Side-chain replacements in a minibinder for an Actinomycetes protein

The target is an unannotated protein from an Actinomycetes bacterium, possibly just one domain of it.

Target sequence: MQIRKLKNGAVVLDDSYNANPASMRAALETLLTFSGARRVAFCGLMAELAEPSEDHLAIALLAKQNQIELVAIETDLYGVRPINFSQARQVLAELSEGDLVLVKGSKVAGLVGLCEGL

Starting binder sequence: DEFDEFDEDFDEEQVKKAKEIVKVMKKEYKEEMKKLDEKERKKFIKYLVLVVKYIVLLAFAIGNPNLSPEDVAKKLKKNNINIFDFMDYQDDNQ

Every structure and binding effect described here is a computer prediction, not a measurement.

Problem. In the starting binder, the initial baseline, Leu50 touches target Ser23 and Ala26, and Ile81 touches target Leu28, Glu29, Leu32 and Leu62. What do L50P and I81P do?

Solution. The predicted effect is strongly negative, and the baseline stands. No reliable pose emerges. Proline lacks a backbone NH and may disrupt the helix around position 50.

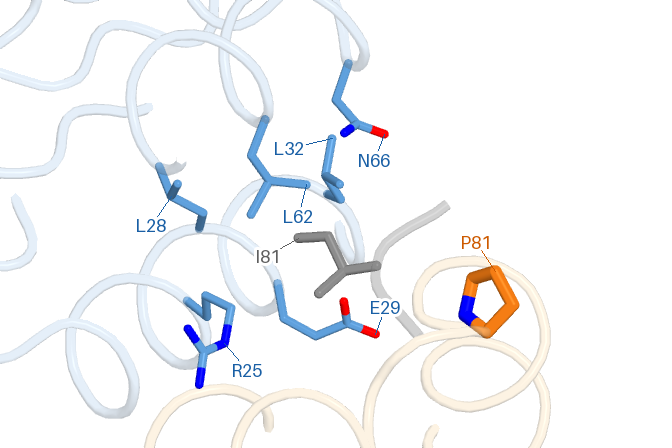
I81P laid onto the earlier pose near target Leu28, Glu29, Leu32 and Leu62, with old side chain gray, new orange and target blue. The close-ups each come from a single predicted structure, whose polar contacts are dashed; the text goes by what most predictions agree on, which may be fewer bonds.

Problem. Binder Tyr47 rests against target Arg25 and Ala26. How does Y47R fare?

Solution. The modelled interaction gets weaker. Arg47 only grazes target Ala22, probably because it lacks the ring's flat surface and shares Arg25's positive charge.

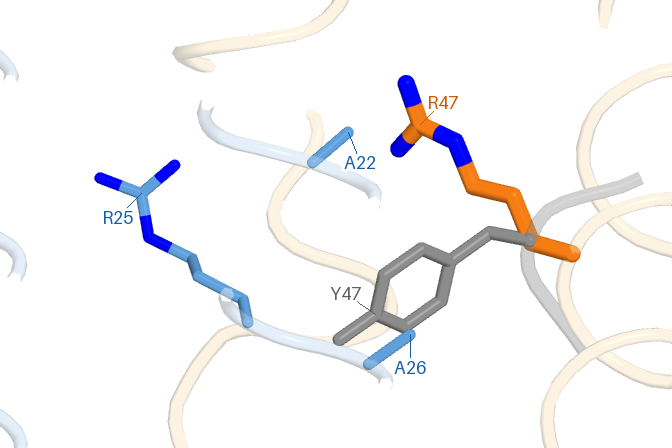
Y47R with target Ala22, Arg25 and Ala26.

Problem. Binder Ile55 meets target Thr30, Thr33 and Phe34, and binder Ala61 meets target Ile3. What follows from I55L and A61V?

Solution. The pair is predicted to be harmful. Both positions keep their partners, so their contacts do not explain why.

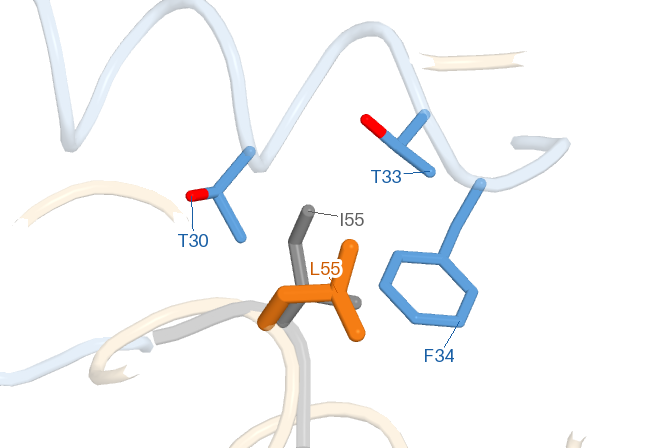
I55L with target Thr30, Thr33 and Phe34.

Problem. Binder Tyr54 touches target Met1, Ala26, Ala27 and Thr30 and hydrogen-bonds to Asp15 and Lys104. Binder Leu57 touches target Met1 and Ile3. What about Y54K with L57I?

Solution. This design is predicted to bind more weakly. The pose shifts, though Ile57 keeps its partners. Lys54 forms a salt bridge with Asp15 but loses both alanines and Lys104, suggesting that charge cannot substitute for the ring and hydroxyl.

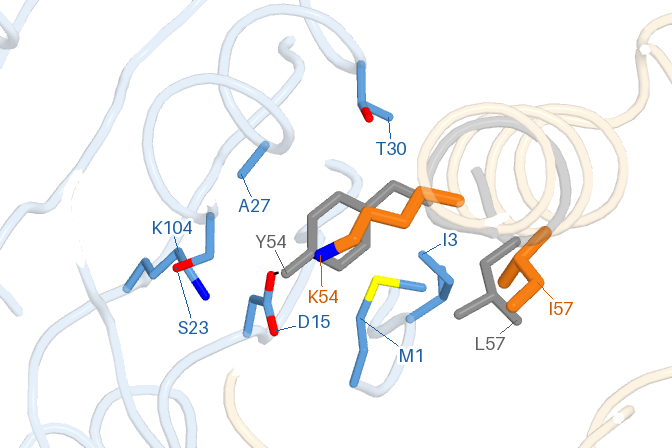
Y54K and L57I with target Met1, Ile3, Asp15, Thr30 and Lys104.

Problem. Binder Tyr54 and Ile55 both contact target Thr30. How do Y54H and I55V compare with the baseline?

Solution. The design is less likely to bind, by the model. Val55 keeps its partners, while His54 retains only target Met1 and Thr30. Histidine may be too short for tyrosine's hydrogen bonds.

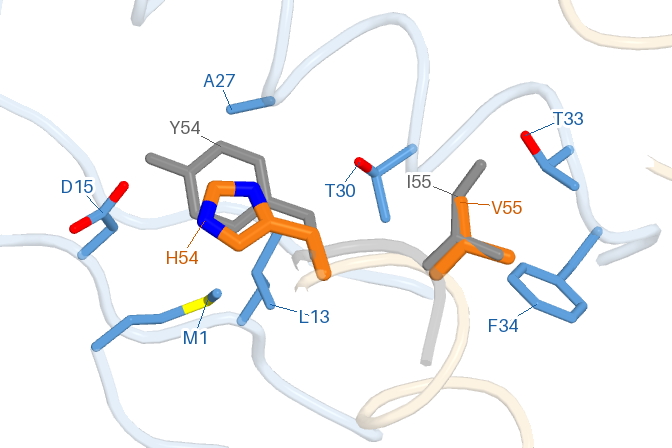
Y54H and I55V with target Met1, Asp15, Thr30, Thr33 and Phe34.

Problem. Binder Ile62 lies against target Val11 and Phe34. What does I62A do?

Solution. Its predicted effect is negative. Ala62 makes no lasting target contact, so a methyl group seems too small for this hydrophobic patch.

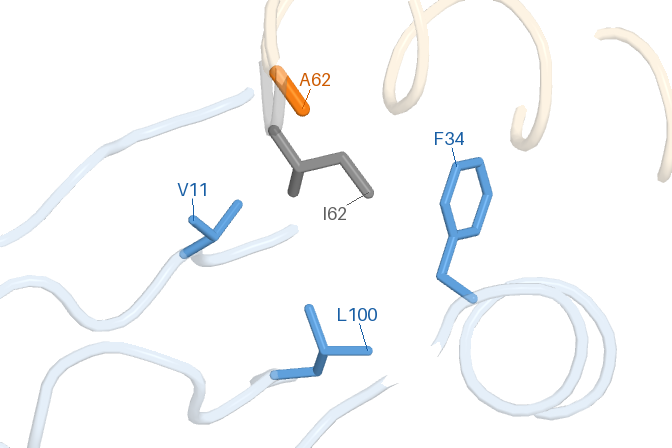
I62A with target Val11, Phe34 and Leu100.

Problem. Binder Asn80 hydrogen-bonds to target Asn66, while neighbouring Ile81 touches target Leu28, Glu29, Leu32 and Leu62. What happens with N80L and I81D?

Solution. The modelled interaction weakens. Neither new residue stays in contact. Leucine's side chain cannot hydrogen-bond, and aspartate probably suits neither the leucines nor acidic Glu29.

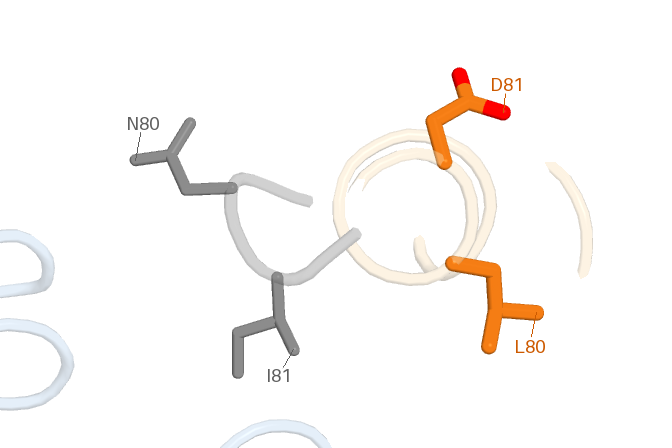
I81D and N80L, with the old binder laid onto the new pose and no target residue close enough to draw.

Problem. Binder Asp9 brushes target Met1, and binder Leu50 covers target Ser23 and Ala26. What is the effect of D9T and L50E?

Solution. Together they are predicted to be harmful. Neither position holds a target contact, and binder Tyr54 loses its bond to target Lys104. A charge may fit poorly over Ala26.

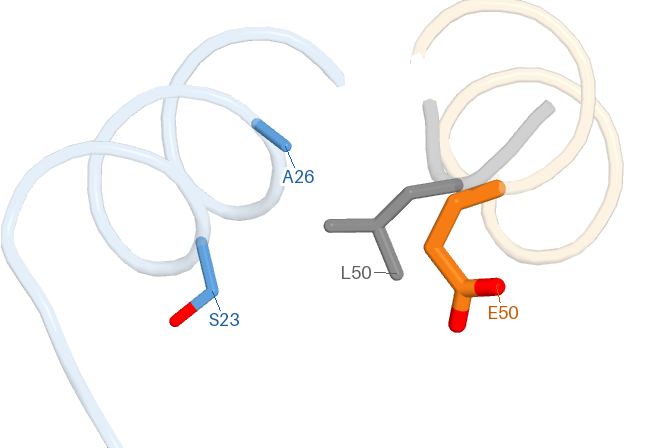
L50E with target Ser23 and Ala26.

Problem. Binder Tyr47 touches target Arg25 and Ala26, and binder Phe86 touches target Arg25 and Leu62. How do Y47N and F86Y fare?

Solution. Weaker binding is predicted. Asn47 only skims target Ala22, and Tyr86 has no steady partner. As with Y47R, losing the ring at 47 may be responsible.

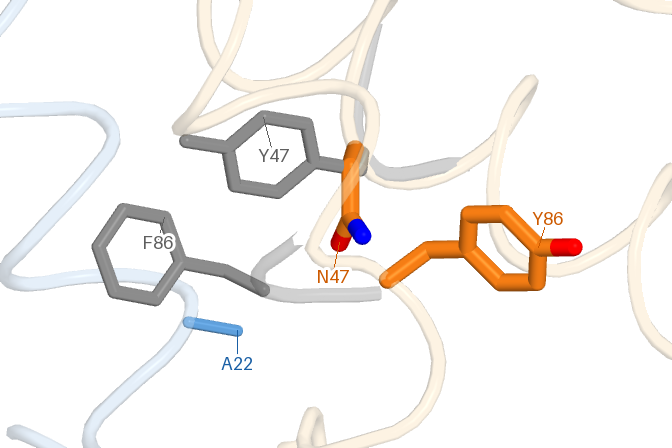
F86Y and Y47N near target Ala22, with the old binder laid onto the new pose.

Problem. Binder Leu50 and Val51 share target Ala26, and Leu50 also meets Ser23. What do L50Y and V51E bring?

Solution. The predicted effect is negative. Glu51 keeps Ala26, and Tyr50 keeps Ser23 and hydrogen-bonds to target Asp15. However, binder Tyr47 and Tyr54 lose Ala26, and Tyr54 loses Lys104, which suggests crowding.

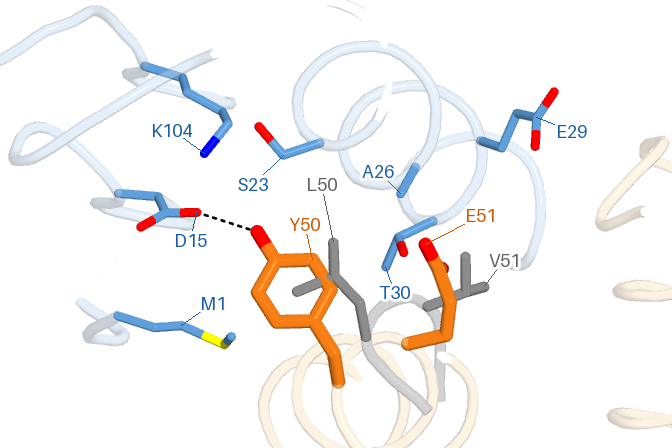
L50Y and V51E with target Asp15, Ser23, Ala26 and Lys104.

Problem. Binder Leu50 contacts target Ser23 and Ala26, and binder Ile55 contacts target Thr30, Thr33 and Phe34. What about L50Y with I55Y?

Solution. By the model, this design is less likely to bind. Tyr50 adds target Met1 and hydrogen bonds to Asp15 and Lys104, but Tyr55 loses Thr30. The pose shifts, and binder Leu76 and Asn79 leave target Glu29. The rings may be too bulky.

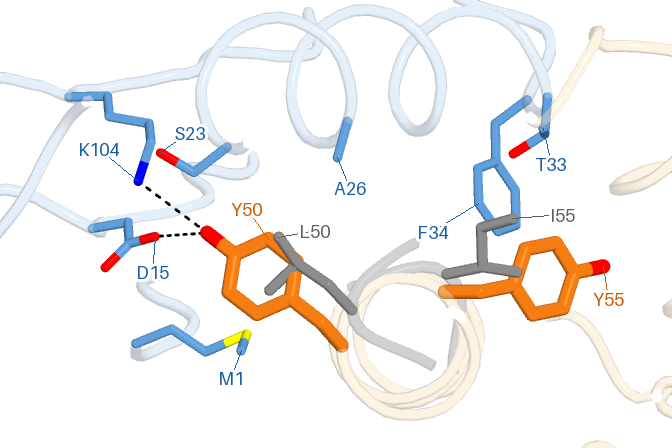
L50Y and I55Y with target Asp15, Ala26, Thr33, Phe34 and Lys104.

Problem. Binder Phe10 has no steady target partner, whereas Ile55 meets target Thr30, Thr33 and Phe34. What follows from F10P and I55L?

Solution. The modelled interaction gets weaker. Contacts at both positions are unchanged, though binder Tyr54 loses its bond to target Lys104. Both designs containing Leu55 lose ground, hinting that isoleucine's shape matters, but neither isolates it.

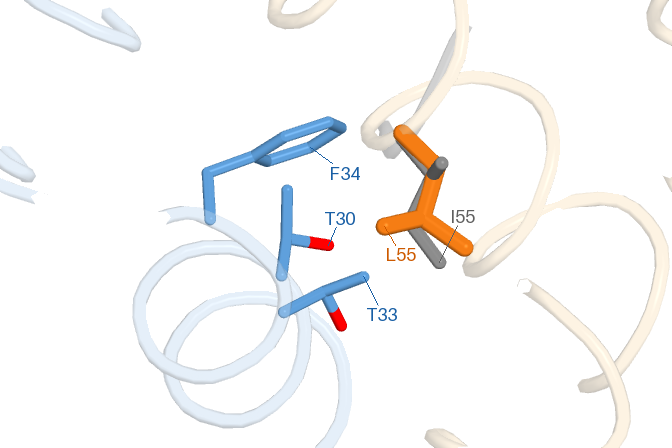
I55L with target Thr30, Thr33 and Phe34.

Problem. Binder Tyr47 leans on target Arg25 and Ala26, and binder Ala59 on target Phe34. How do Y47V and A59I fare?

Solution. They are predicted to be harmful. Ile59 keeps Phe34, but Val47 loses contact and the pose moves. Valine probably lacks tyrosine's reach.

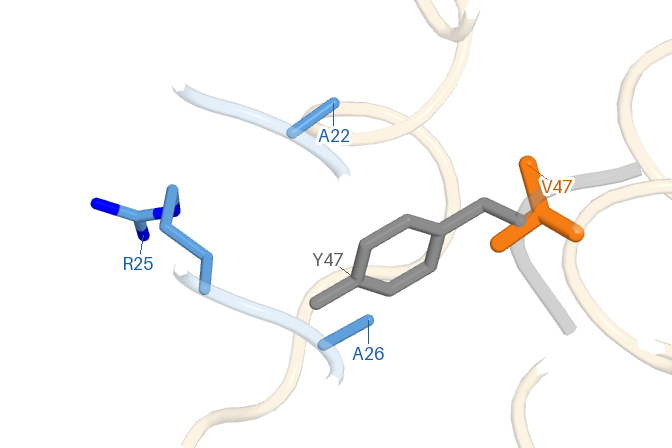
Y47V with target Ala22, Arg25 and Ala26.

Problem. Binder Phe86 sits against target Arg25 and Leu62. What does F86V do?

Solution. This design is predicted to bind more tightly and becomes the baseline. Val86 has no steady target contact. However, binder Tyr47 takes over from Asn79 in hydrogen-bonding to target Glu29, while binder Tyr89 gains target Pro21 and a hydrogen bond to Arg25. The smaller side chain may let these residues settle better.

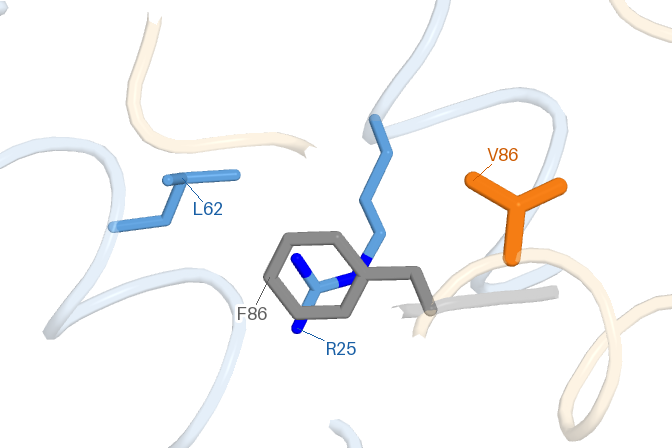
F86V with target Arg25 and Leu62.

Problem. Binder Ile55 touches target Thr30, Thr33 and Phe34, and binder Ala61 touches target Ile3. What happens with I55E and A61P?

Solution. The design is far less likely to bind, by the model, and the F86V baseline stays. No dependable pose is found. A charge beside Phe34 and a proline in the main contact helix are both plausible causes.

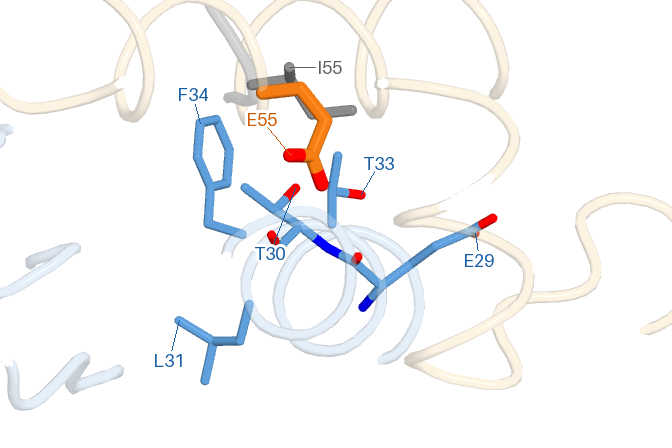
I55E laid onto the earlier pose, with target Glu29, Thr30, Thr33 and Phe34.

Problem. Binder Phe10 makes no lasting target contact, and binder Ile62 meets target Val11 and Phe34. What about F10L and I62L?

Solution. The modelled interaction gets stronger, and both replacements join the baseline. Leu10 remains without a partner, while binder Leu62 keeps Val11 and Phe34 and adds target Leu100. Fuller coverage of this hydrophobic patch is a likely reason, though F10L may contribute.

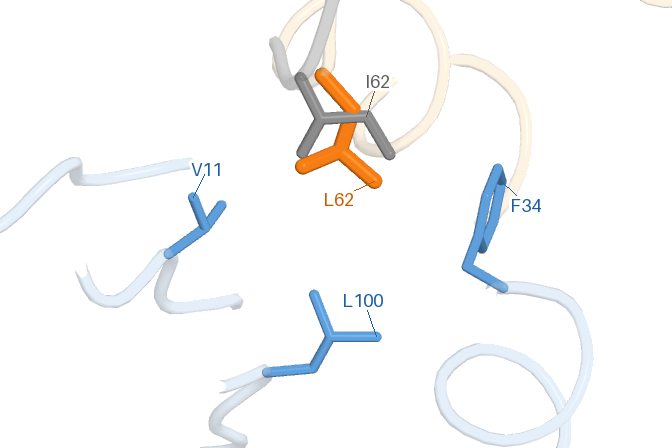
I62L with target Val11, Phe34 and Leu100.

Problem. Binder Asn64 has no steady target partner. Binder Tyr89 touches target Pro21, Ala22 and Arg25, hydrogen-bonding to the last. How do N64Q and Y89L fare?

Solution. The pair is predicted to be helpful and is kept. Gln64 grazes target Phe34, and Leu89 retains its partners without the hydrogen bond. Binder Tyr54 bonds to target Lys104 again, Lys75 bonds to target Thr33's backbone, and Gln90 reaches target Pro21. The gain may come from this wider adjustment, and neither replacement can be credited alone.

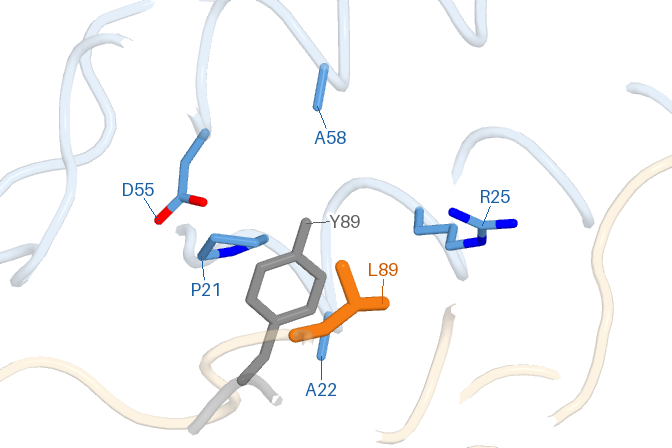
Y89L with target Pro21, Ala22 and Arg25.

The best design overall carries F10L, I62L, N64Q, F86V and Y89L. Its modelled interface is confident, and it is predicted to be much more likely to bind than the starting binder.

Final sequence: DEFDEFDEDLDEEQVKKAKEIVKVMKKEYKEEMKKLDEKERKKFIKYLVLVVKYIVLLAFALGQPNLSPEDVAKKLKKNNINIFDVMDLQDDNQ

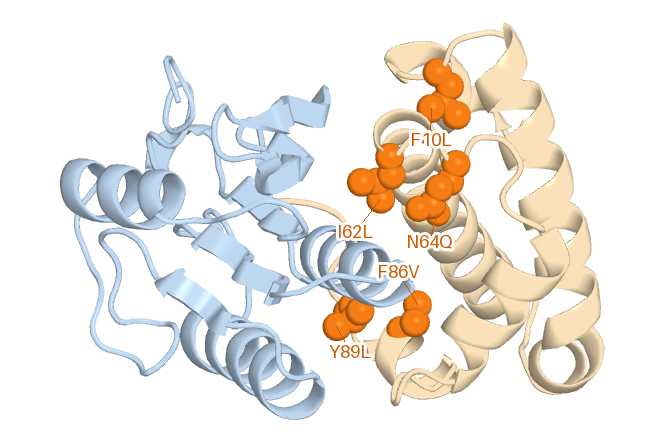
The final complex, with target pale blue, binder pale orange and changed side chains as orange spheres.

The predictions favor a largely hydrophobic binder helix lying across target Ala26, Thr30 and Phe34. On the binder, they favor tyrosine at 47, against target Arg25 and bonded to Glu29, and at 54, reaching target Asp15 and Lys104. Medium-sized aliphatic residues suit positions 50, 55 and 62, with leucine at 62 covering target Val11, Phe34 and Leu100.

Outside that helix, the favored binder keeps Ile81, has valine rather than a ring at 86, and places Leu89 against target Pro21, Ala22 and Arg25. Its Asp85 forms a salt bridge with target Arg25, and its tail hydrogen-bonds to the target backbone at Ala19, Ala22, Ala47, Glu48 and Ala50.

The predictions argue against losing either key tyrosine or shrinking position 62. Less firmly, since these replacements come in pairs, they disfavor proline in the contact helix, acidic residues at 50, 51, 55 or 81, and bulky rings at 50 or 55.